# Substitutions in a nanobody modelled against a bacterial polymerase nucleotidyl transferase domain-containing protein

The starting design is a 119-residue nanobody (VHH) placed across a helical surface and neighboring loops of a bacterial polymerase nucleotidyl transferase domain-containing protein.

Target sequence: MDDHTRLLLSAFKSNLSRDTRDRIRSLRVFGSYARGEAEPDSDLDILALVDRWTPELQQAIADAAYRAMWDDDFKVILSPKVFTEEEFLTRLQQGYSFYRSVAKEAIAL

Starting nanobody: QVQLVESGGGLVQPGGSLRLSCAASGSVFNLYALGWYRQAPGEQRESVASMGRSGGEMYADSVKGRFTISRDNAKNTVALQMNSLKPEDTAVYYCHALVRLYHKRERYWGQGTQVTVSS

The predicted pose of the binder on its target:
């Protein structure tokens, strides 16, 4: 992962309020960036596992990402995907291919 | 293949208000951001306000508290309400869209609409 991408992810994390961060159990990168296959136009996919989903939490995470993108002149698109930890683990245990792929490839922030 | 058309510019006294509108048409399904830039004569184009597809809003520091961006997804329009206008807000205002078309991210610009703030 290059230095620009690391700085962008650091900015995203710093844009999360304390209350928002306290509700996030893990943040991970998945997709092409995690596999080392990213192209210039690839989205930077972020998995956010939370205890309880609310529209407000979804929006706060999206706002933090958007602020980071705005400050970076949208050179890279951040794409946060928010799931409850329970929902994610349940689908993973049920064997759905998306969840298995993400669990295998995801890299902790 | 996105077309952007701005409207709402004009001449206004300091302290006045204007509302800009931008209609987006064409391949607008994958908009990442829709917003406004401005350029005064002899200056570089600068970002003013932007709204993401998830509703996130950002504003330049110079316009915070005075300008409000809003979006009507049913009409594919974005508006910029500009209050408490100052002479330094004088510029050509451009609608801007960041879109994914097929495998590429593309930026589209409107033709621009003049805003002049003068006594």
């Amino acid at each position: 992962m290059d230095d620009h991408t690391r700085l962008l992810l650091s900015a995203f994390k710093s844009n999360l309020s304390r209350d928002t961060r306290d509700r996030i159990r893990s943040l991970r990168v998945f997709g092409s960036y995690a596999r080392g296959e990213a192209e210039p136009d690839s989205d930077l996919d972020i998995l956010a596992l939370v205890d309880r989903w609310t529209p407000e939490l979804q929006q706060a995470i999206a706002d933090a990402a958007y602020r980071a993108m705005w400050d970076d002149d949208f050179k890279v698109i951040l794409s946060p995907k928010v799931f409850t930890e329970e929902e994610f683990l349940t689908r993973l245990q049920q064997g759905y291919s998306f969840y298995r792929s993400v669990a295998k490839e995801a890299i902790a922030l | 293949q996105v077309q952007l058309v701005e409207s709402g510019g004009g001449l206004v006294q300091p302290g006045g208000s204007l509302r800009l509108s931008c209609a987006a048409s064409g391949s607008v399904f994958n908009l990442y951001a829709l917003g406004w830039y401005r350029q005064a004569p002899g200056e570089q184009r600068e970002s003013v306000a932007s709204m993401g597809r998830s509703g996130g809003e950002m504003y330049a520091d110079s316009v915070k508290g005075r300008f409000t961006i809003s979006r009507d997804n049913a009409k594919n329009t974005v508006a910029l309400q500009m209050n408490s206008l100052k002479p330094e807000d004088t510029a050509v205002y451009y609608c801007h869209a960041l879109v994914r078309l097929y495998h590429k991210r593309e930026r589209y610009w409107g033709q621009g609409t003049q805003v002049t703030v003068s006594s």

Numbering is sequential along each chain, not by an antibody scheme. CDR2 lies along the target helix, where binder Ser50, Met51 and Gly52 hydrogen-bond to target Tyr66, and binder Met58 rests against target Tyr66, Arg67 and Trp70. CDR1 meets target Asp43, Tyr66, Phe74 and Ile77. In CDR3, Arg100 and Arg105 engage the target's acidic Pro40–Asp43 loop, while Arg107 bonds to the backbone of target Asp73.

All structures and outcomes here are computed, and none is measured in an assay. Each variant is made from and compared with the baseline, the best design up to that point.

1. Tyr32Phe/Tyr59Arg/Arg107Thr is a far poorer predicted binder. The model cannot place it reliably, so its contacts are unknown. Phe32 lacks the hydroxyl available for bonding to target Asp43, and Thr107 is probably too short to reach the backbone of target Asp73. Arg59 adds charge at a framework-adjacent position that only grazes target Trp70. The starting design remains the baseline.

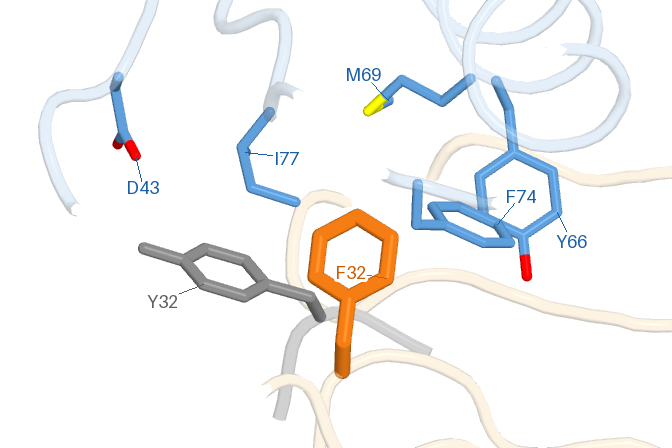
Tyr32Phe with target Asp43, Tyr66, Phe74 and Ile77, the old side chain in gray, the new one in orange and target residues in blue. Here and below, any dashes link polar atoms that lie close in one sampled model; only those that persist from model to model count as bonds in the text.

2. Tyr32Phe/Gly56Ala/Arg100Leu leaves computed binding about level. Phe32 and Leu100 give up the polar links to target Asp43. Phe32 instead contacts target Tyr66, Met69, Phe74 and Ile77, Leu100 meets target Ile77, and Ala56 settles against target Asp63 and Tyr66. Added packing may offset the lost bonds, and Phe32 alone seems unlikely to explain variant 1. The baseline is unchanged.

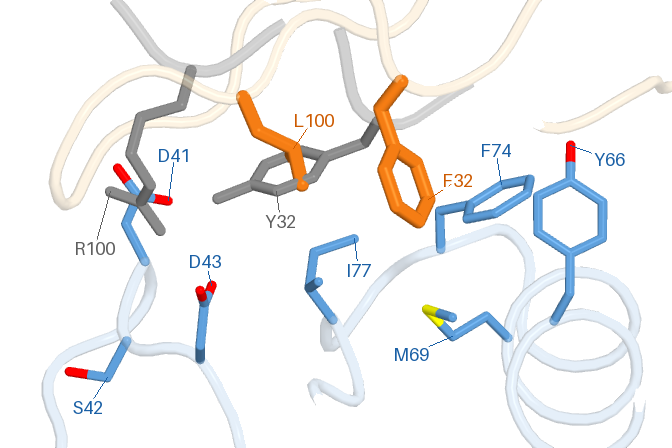
Tyr32Phe and Arg100Leu among target Asp41, Asp43, Tyr66, Phe74 and Ile77.

3. With Ala33Asp/Ser50Tyr/Arg107Ile, the modelled interface deteriorates sharply. No dependable pose emerges. Asp33 would put a charge where alanine touches target Tyr66 and Phe74, and Tyr50 may crowd the space that serine occupies beside target Tyr66 and Trp70. The side chain of Ile107 cannot hydrogen-bond.

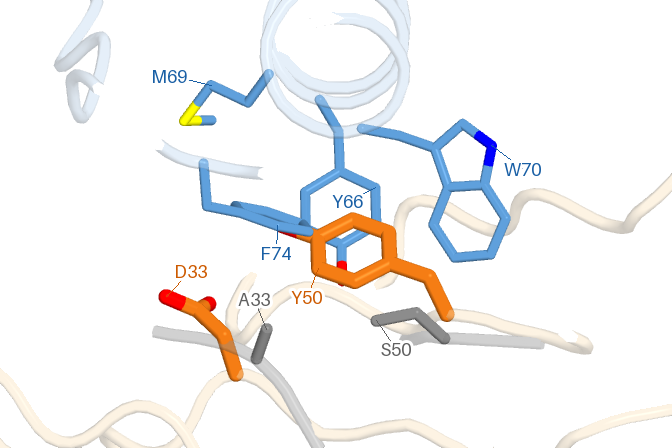
Ser50Tyr and Ala33Asp laid onto the earlier pose, beside target Tyr66, Trp70 and Phe74.

4. Tyr32Val/Gly52Ile/Arg107Tyr is strongly disfavored by the calculation. Its placement is uncertain. The backbone of Gly52 bonds to target Tyr66, a close approach that branched isoleucine could obstruct. The variant also removes the side chains that bond to target Asp43 and Asp73, so no single cause stands out.

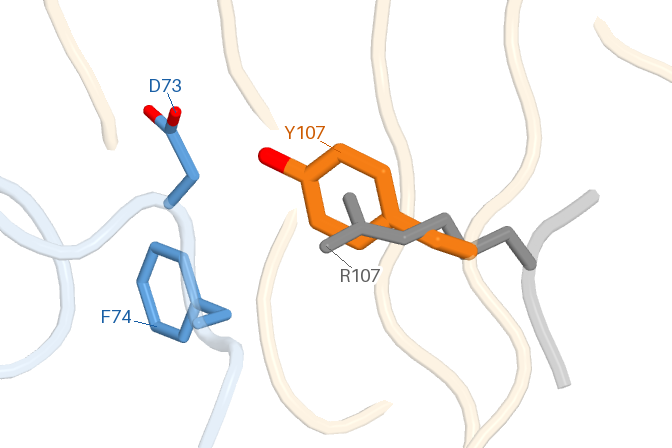
Arg107Tyr next to target Asp73 and Phe74.

5. Computed binding goes up with Ala33Val/Gly55Leu/Gly56Ala. In CDR2, Ala56 rests on target Asp63 and Tyr66, which glycine only brushed, while Leu55 stays marginal near target Gln59. Val33 keeps target Phe74 but loses Tyr66, and binder Arg105 gains a salt bridge to target Asp43. The added methyl at 56 plausibly fills a gap, though it is not tested alone. This variant becomes the baseline.

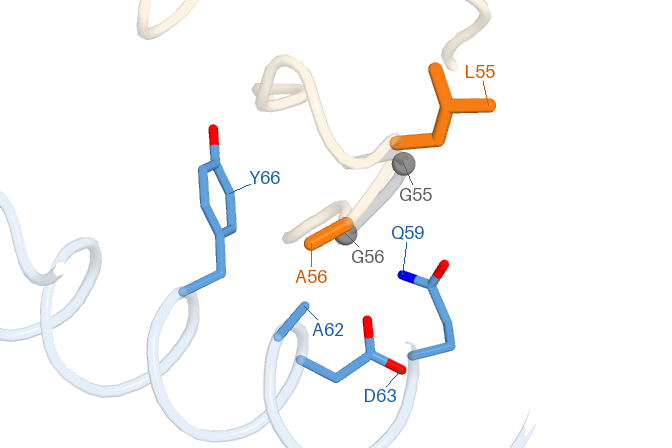
Gly56Ala and Gly55Leu along target Gln59, Ala62, Asp63 and Tyr66.

6. Tyr32Pro/Ala56Asp is computed to be very unfavorable. No trustworthy complex results. Asp56 would bring a carboxylate next to target Asp63, inviting repulsion. Pro32 removes the ring that contacts target Asp43 and Ile77, and may distort CDR1.

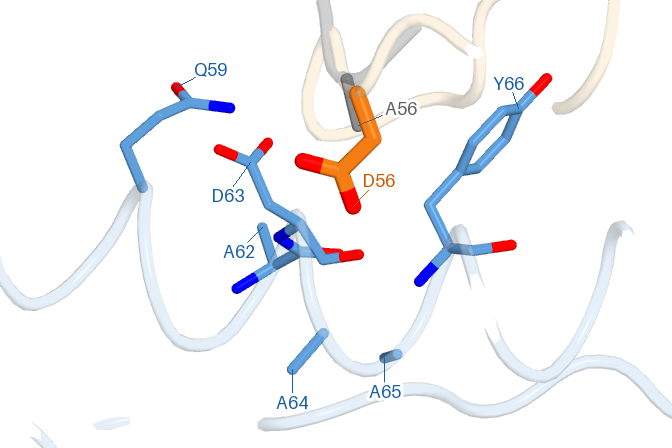
Ala56Asp superposed on the earlier pose, near target Asp63 and Tyr66.

7. Val33Arg/Ala56Pro/Arg100His lowers computed binding steeply. Arg33 still touches target Phe74, but Pro56 keeps only target Tyr66, and the backbone bonds from binder Met51 and Gly52 to that tyrosine disappear. His100 trades the salt bridge to target Asp43 for a hydrogen bond, while binder Tyr32 loses its own bond there. Both the helix and loop contacts appear to loosen.

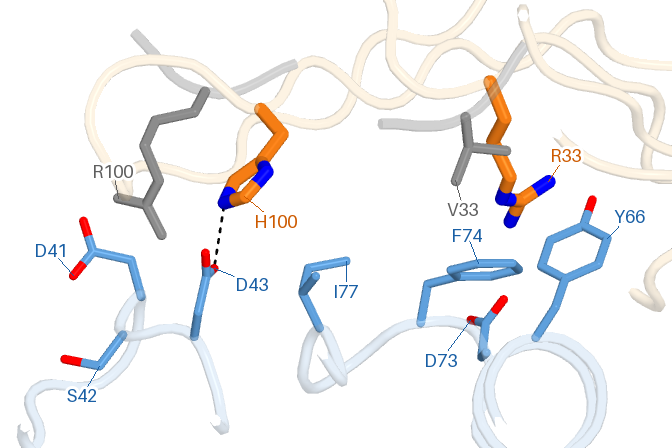
Arg100His and Val33Arg with target Asp41, Asp43, Tyr66, Phe74 and Ile77.

8. The calculation heavily disfavors Leu98Phe/Arg100Leu. The binder's position is unresolved. Leu98 in CDR3 lies against target Phe74, where a larger, rigid ring may not fit. Leu100 forfeits the salt bridge to target Asp43, but variant 2 tolerated that, so suspicion falls tentatively on Phe98 or the combination.

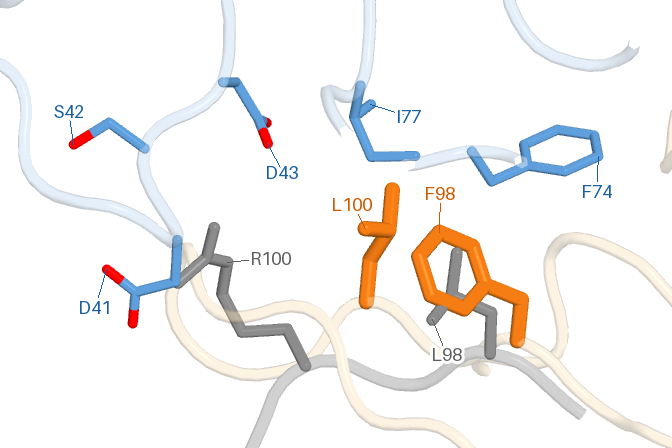
Leu98Phe and Arg100Leu facing target Asp41, Asp43, Phe74 and Ile77.

9. Met58Leu/Leu98Val is a much poorer predicted binder. Although both substitutions are conservative, the model finds no convincing pose. Branched leucine may follow target Tyr66, Arg67 and Trp70 less well than flexible methionine, and valine may fall short of target Phe74.

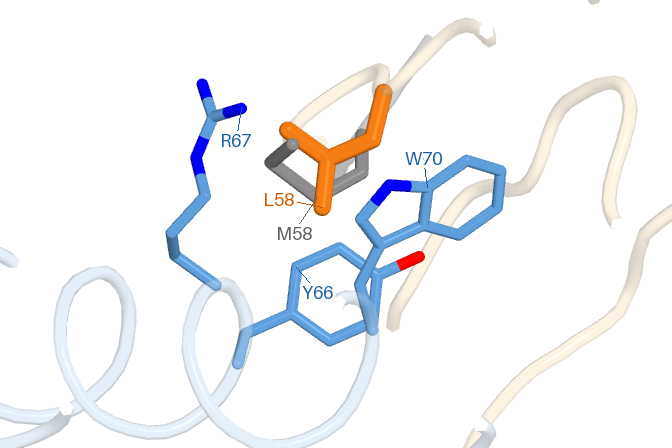
Met58Leu beside target Tyr66, Arg67 and Trp70.

10. Computed binding goes far down with Gly52Glu/Ala56Arg/Met58Phe. Its contacts cannot be assigned. All three substitutions enlarge CDR2 residues that touch target Tyr66, which suggests crowding. Any attraction between Arg56 and target Asp63 does not rescue the set.

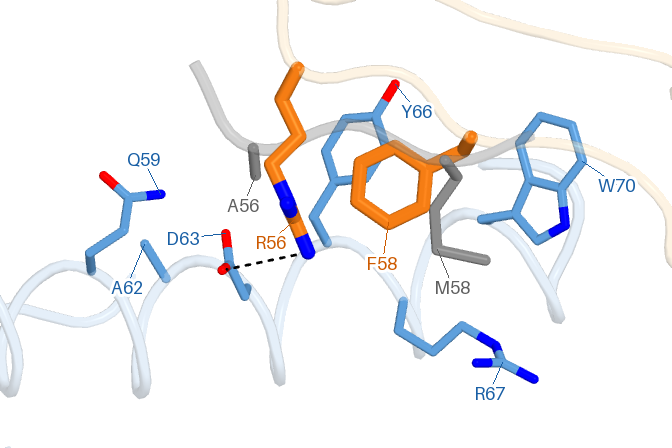
Met58Phe and Ala56Arg by target Asp63, Tyr66, Arg67 and Trp70.

11. Ser50Asn/Gly52Leu/Arg100Trp is strongly unfavorable in the calculation. The pose is again indeterminate. Asn50 and Leu52 add bulk where small residues hydrogen-bond to target Tyr66, and Trp100 offers no charge to target Asp43. Every replacement of Gly52 so far accompanies a large loss, though always with other substitutions.

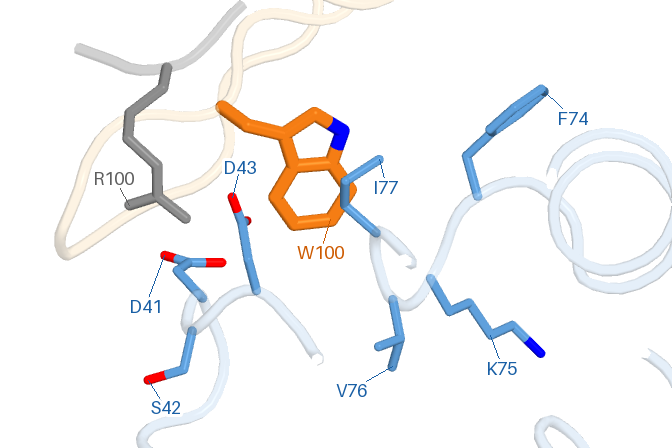
Arg100Trp laid onto the earlier pose, with target Asp41, Asp43, Phe74 and Ile77.

12. The modelled interface deteriorates greatly with Tyr32Gln/Arg107Lys. No reliable arrangement is found. Gln32 can hydrogen-bond but lacks a ring to set against target Ile77. Lys107 retains the charge without arginine's reach or flat guanidinium, which may matter at the backbone of target Asp73.

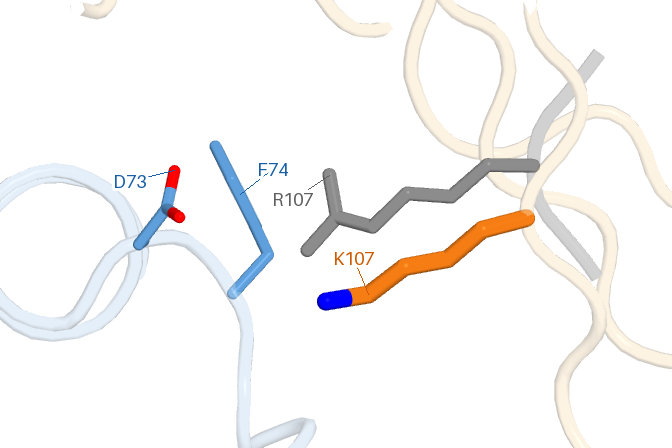
Arg107Lys near target Asp73 and Phe74.

13. Met51Leu/Leu55Phe/Arg100Glu sends computed binding sharply down. Leu51 preserves the backbone bond to target Tyr66, and Phe55 loses only a marginal contact. Glu100 makes no lasting contact where arginine engaged target Asp41 and Asp43, and binder Arg105 loses its backbone bond to target Asp41. Repulsion from the acidic loop is the likeliest explanation.

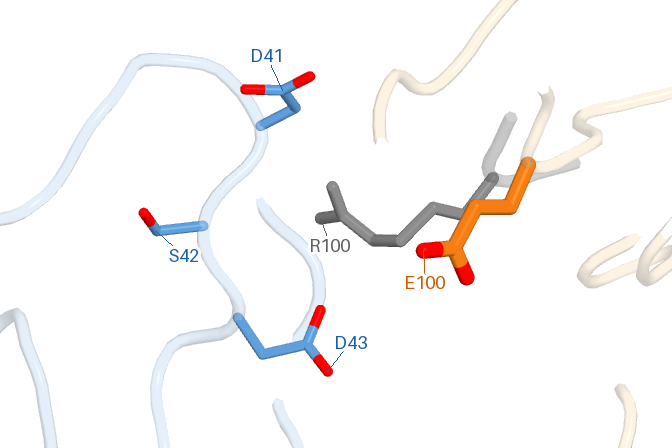
Arg100Glu opposite target Asp41, Ser42 and Asp43.

14. Tyr59Gln/Lys104His/Arg107Gly is markedly disfavored by the calculation. The model does not settle on a pose. Binder Tyr59 and Lys104 only skim target Trp70 and Asp41, respectively, whereas Gly107 deletes a side chain that bonds to target Asp73. That deletion is a plausible but unisolated cause.

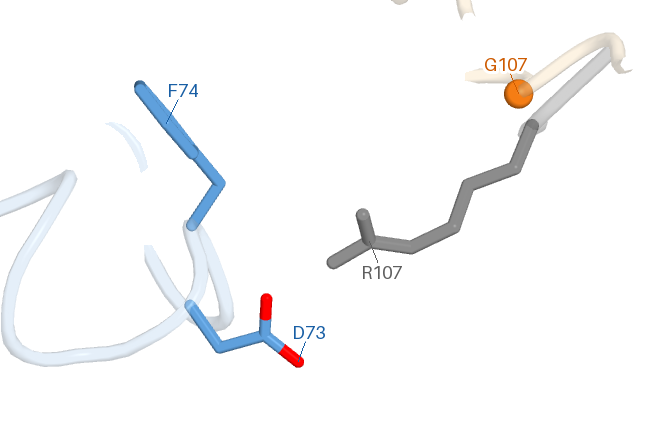
Arg107Gly alongside target Asp73 and Phe74.

15. Tyr32Asp/Glu57Asp/Arg105Tyr is a far weaker predicted binder. The pose shifts, and neither new aspartate holds a contact. Tyr105 keeps target Ile77 but none of arginine's bonds to target Pro40, Asp41, Asp43 and Lys75. Binder Gly52 and Ala56 also lose target Tyr66. Removing a positive charge while adding a negative one probably suits the acidic loop badly.

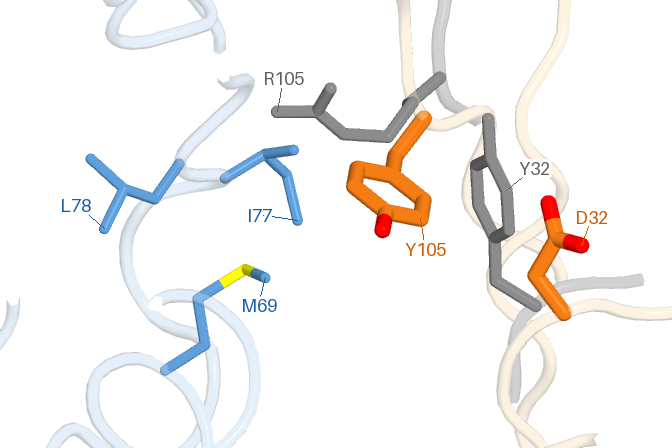
Arg105Tyr and Tyr32Asp with target Met69, Ile77 and Leu78, the old binder laid onto the new pose.

16. The modelled interface improves with Tyr59Phe/Lys104Arg. Both residues remain peripheral, Phe59 near target Trp70 and Arg104 near target Asp41. Framework Tyr37 gains a hydrogen bond to target Asp73, but that bond also appears in variants 2, 7 and 13, so the contacts do not clearly explain the gain. This variant becomes the baseline.

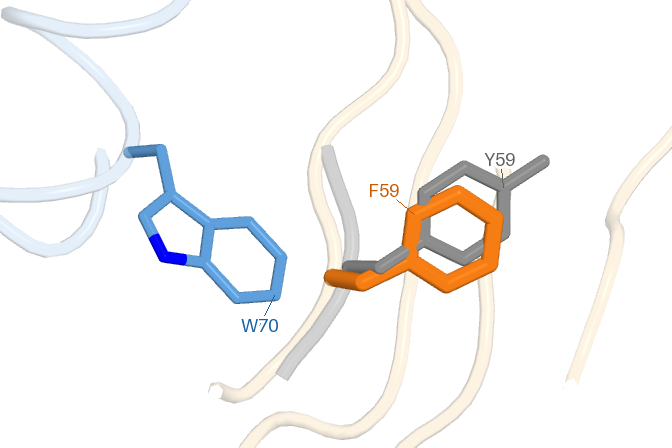
Tyr59Phe next to target Trp70.

17. Met58Leu/Arg105Lys is computed to be highly unfavorable. Leu58 touches the same helix residues as methionine. Lys105 forms a salt bridge to target Asp41 and keeps target Lys75 and Ile77, but loses the bridge to target Asp43 and the bonds to the target Pro40–Ser42 backbone. Binder Tyr32 also lets go of target Asp43. Lysine apparently cannot reproduce arginine's spread of hydrogen bonds.

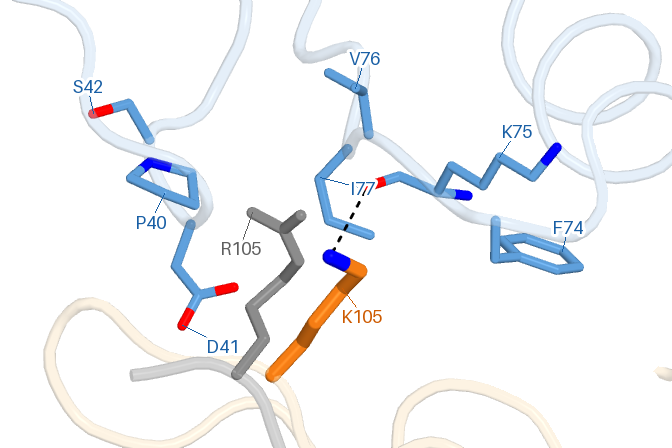
Arg105Lys among target Pro40, Asp41, Ser42, Lys75 and Ile77.

18. Computed binding goes down with Arg100Leu/Leu101Val/Arg105Lys. Leu100 exchanges the acidic loop for target Ile77, and position 101 makes no persistent contact before or after. Lys105 again pairs with target Asp41, and binder Tyr32, Arg100 and Arg105 no longer supply their bonds to target Asp43. The loss is smaller than in variant 17, which hints that Leu58 carried a cost there or that Leu100 compensates here.

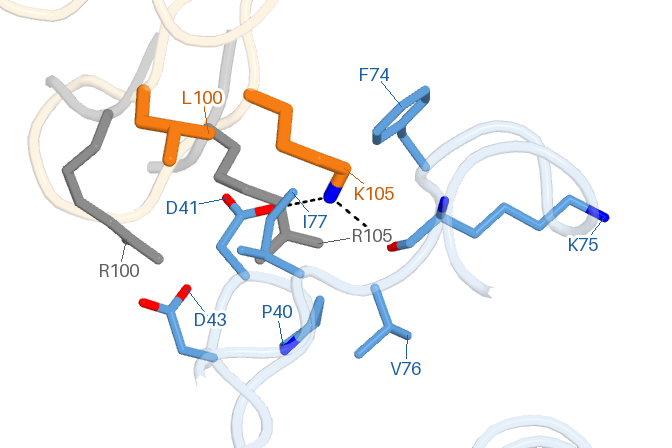
Arg105Lys and Arg100Leu with target Pro40, Asp41, Asp43, Lys75 and Ile77.

The best design is variant 16, a far better predicted binder than the start, with a confidently modelled interface. It carries Ala33Val/Gly55Leu/Gly56Ala/Tyr59Phe/Lys104Arg.

Final nanobody: QVQLVESGGGLVQPGGSLRLSCAASGSVFNLYVLGWYRQAPGEQRESVASMGRSLAEMFADSVKGRFTISRDNAKNTVALQMNSLKPEDTAVYYCHALVRLYHRRERYWGQGTQVTVSS

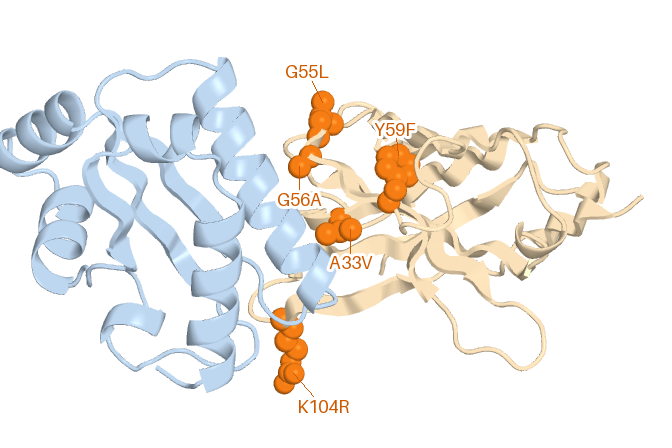
The final complex, with the target in pale blue, the binder in pale orange and side chains that differ from the start as orange spheres.

Because substitutions come in groups, the preferences at single positions are inferences. Against the target helix, the predictions favor small binder residues at Ser50, Gly52 and Ala56 around target Tyr66, with flexible Met58 spanning target Tyr66, Arg67 and Trp70. At target Phe74 and Ile77, they favor an aromatic residue at binder position 32 and modest aliphatic ones at Val33 and Leu98.

At the target loops, the predictions favor arginine: Arg105 and Arg100 for the Pro40–Asp43 segment, and Arg107 for the backbone of Asp73. Lysine does not appear to stand in at 105 or 107, although leucine at 100 is tolerated in one combination. Conservative changes at the binder's rim, such as Phe59 with Arg104, can be favorable. The calculations argue against acidic side chains facing target Asp41, Asp43 or Asp63, proline at binder positions 32 and 56, and bulk at 50 and 52.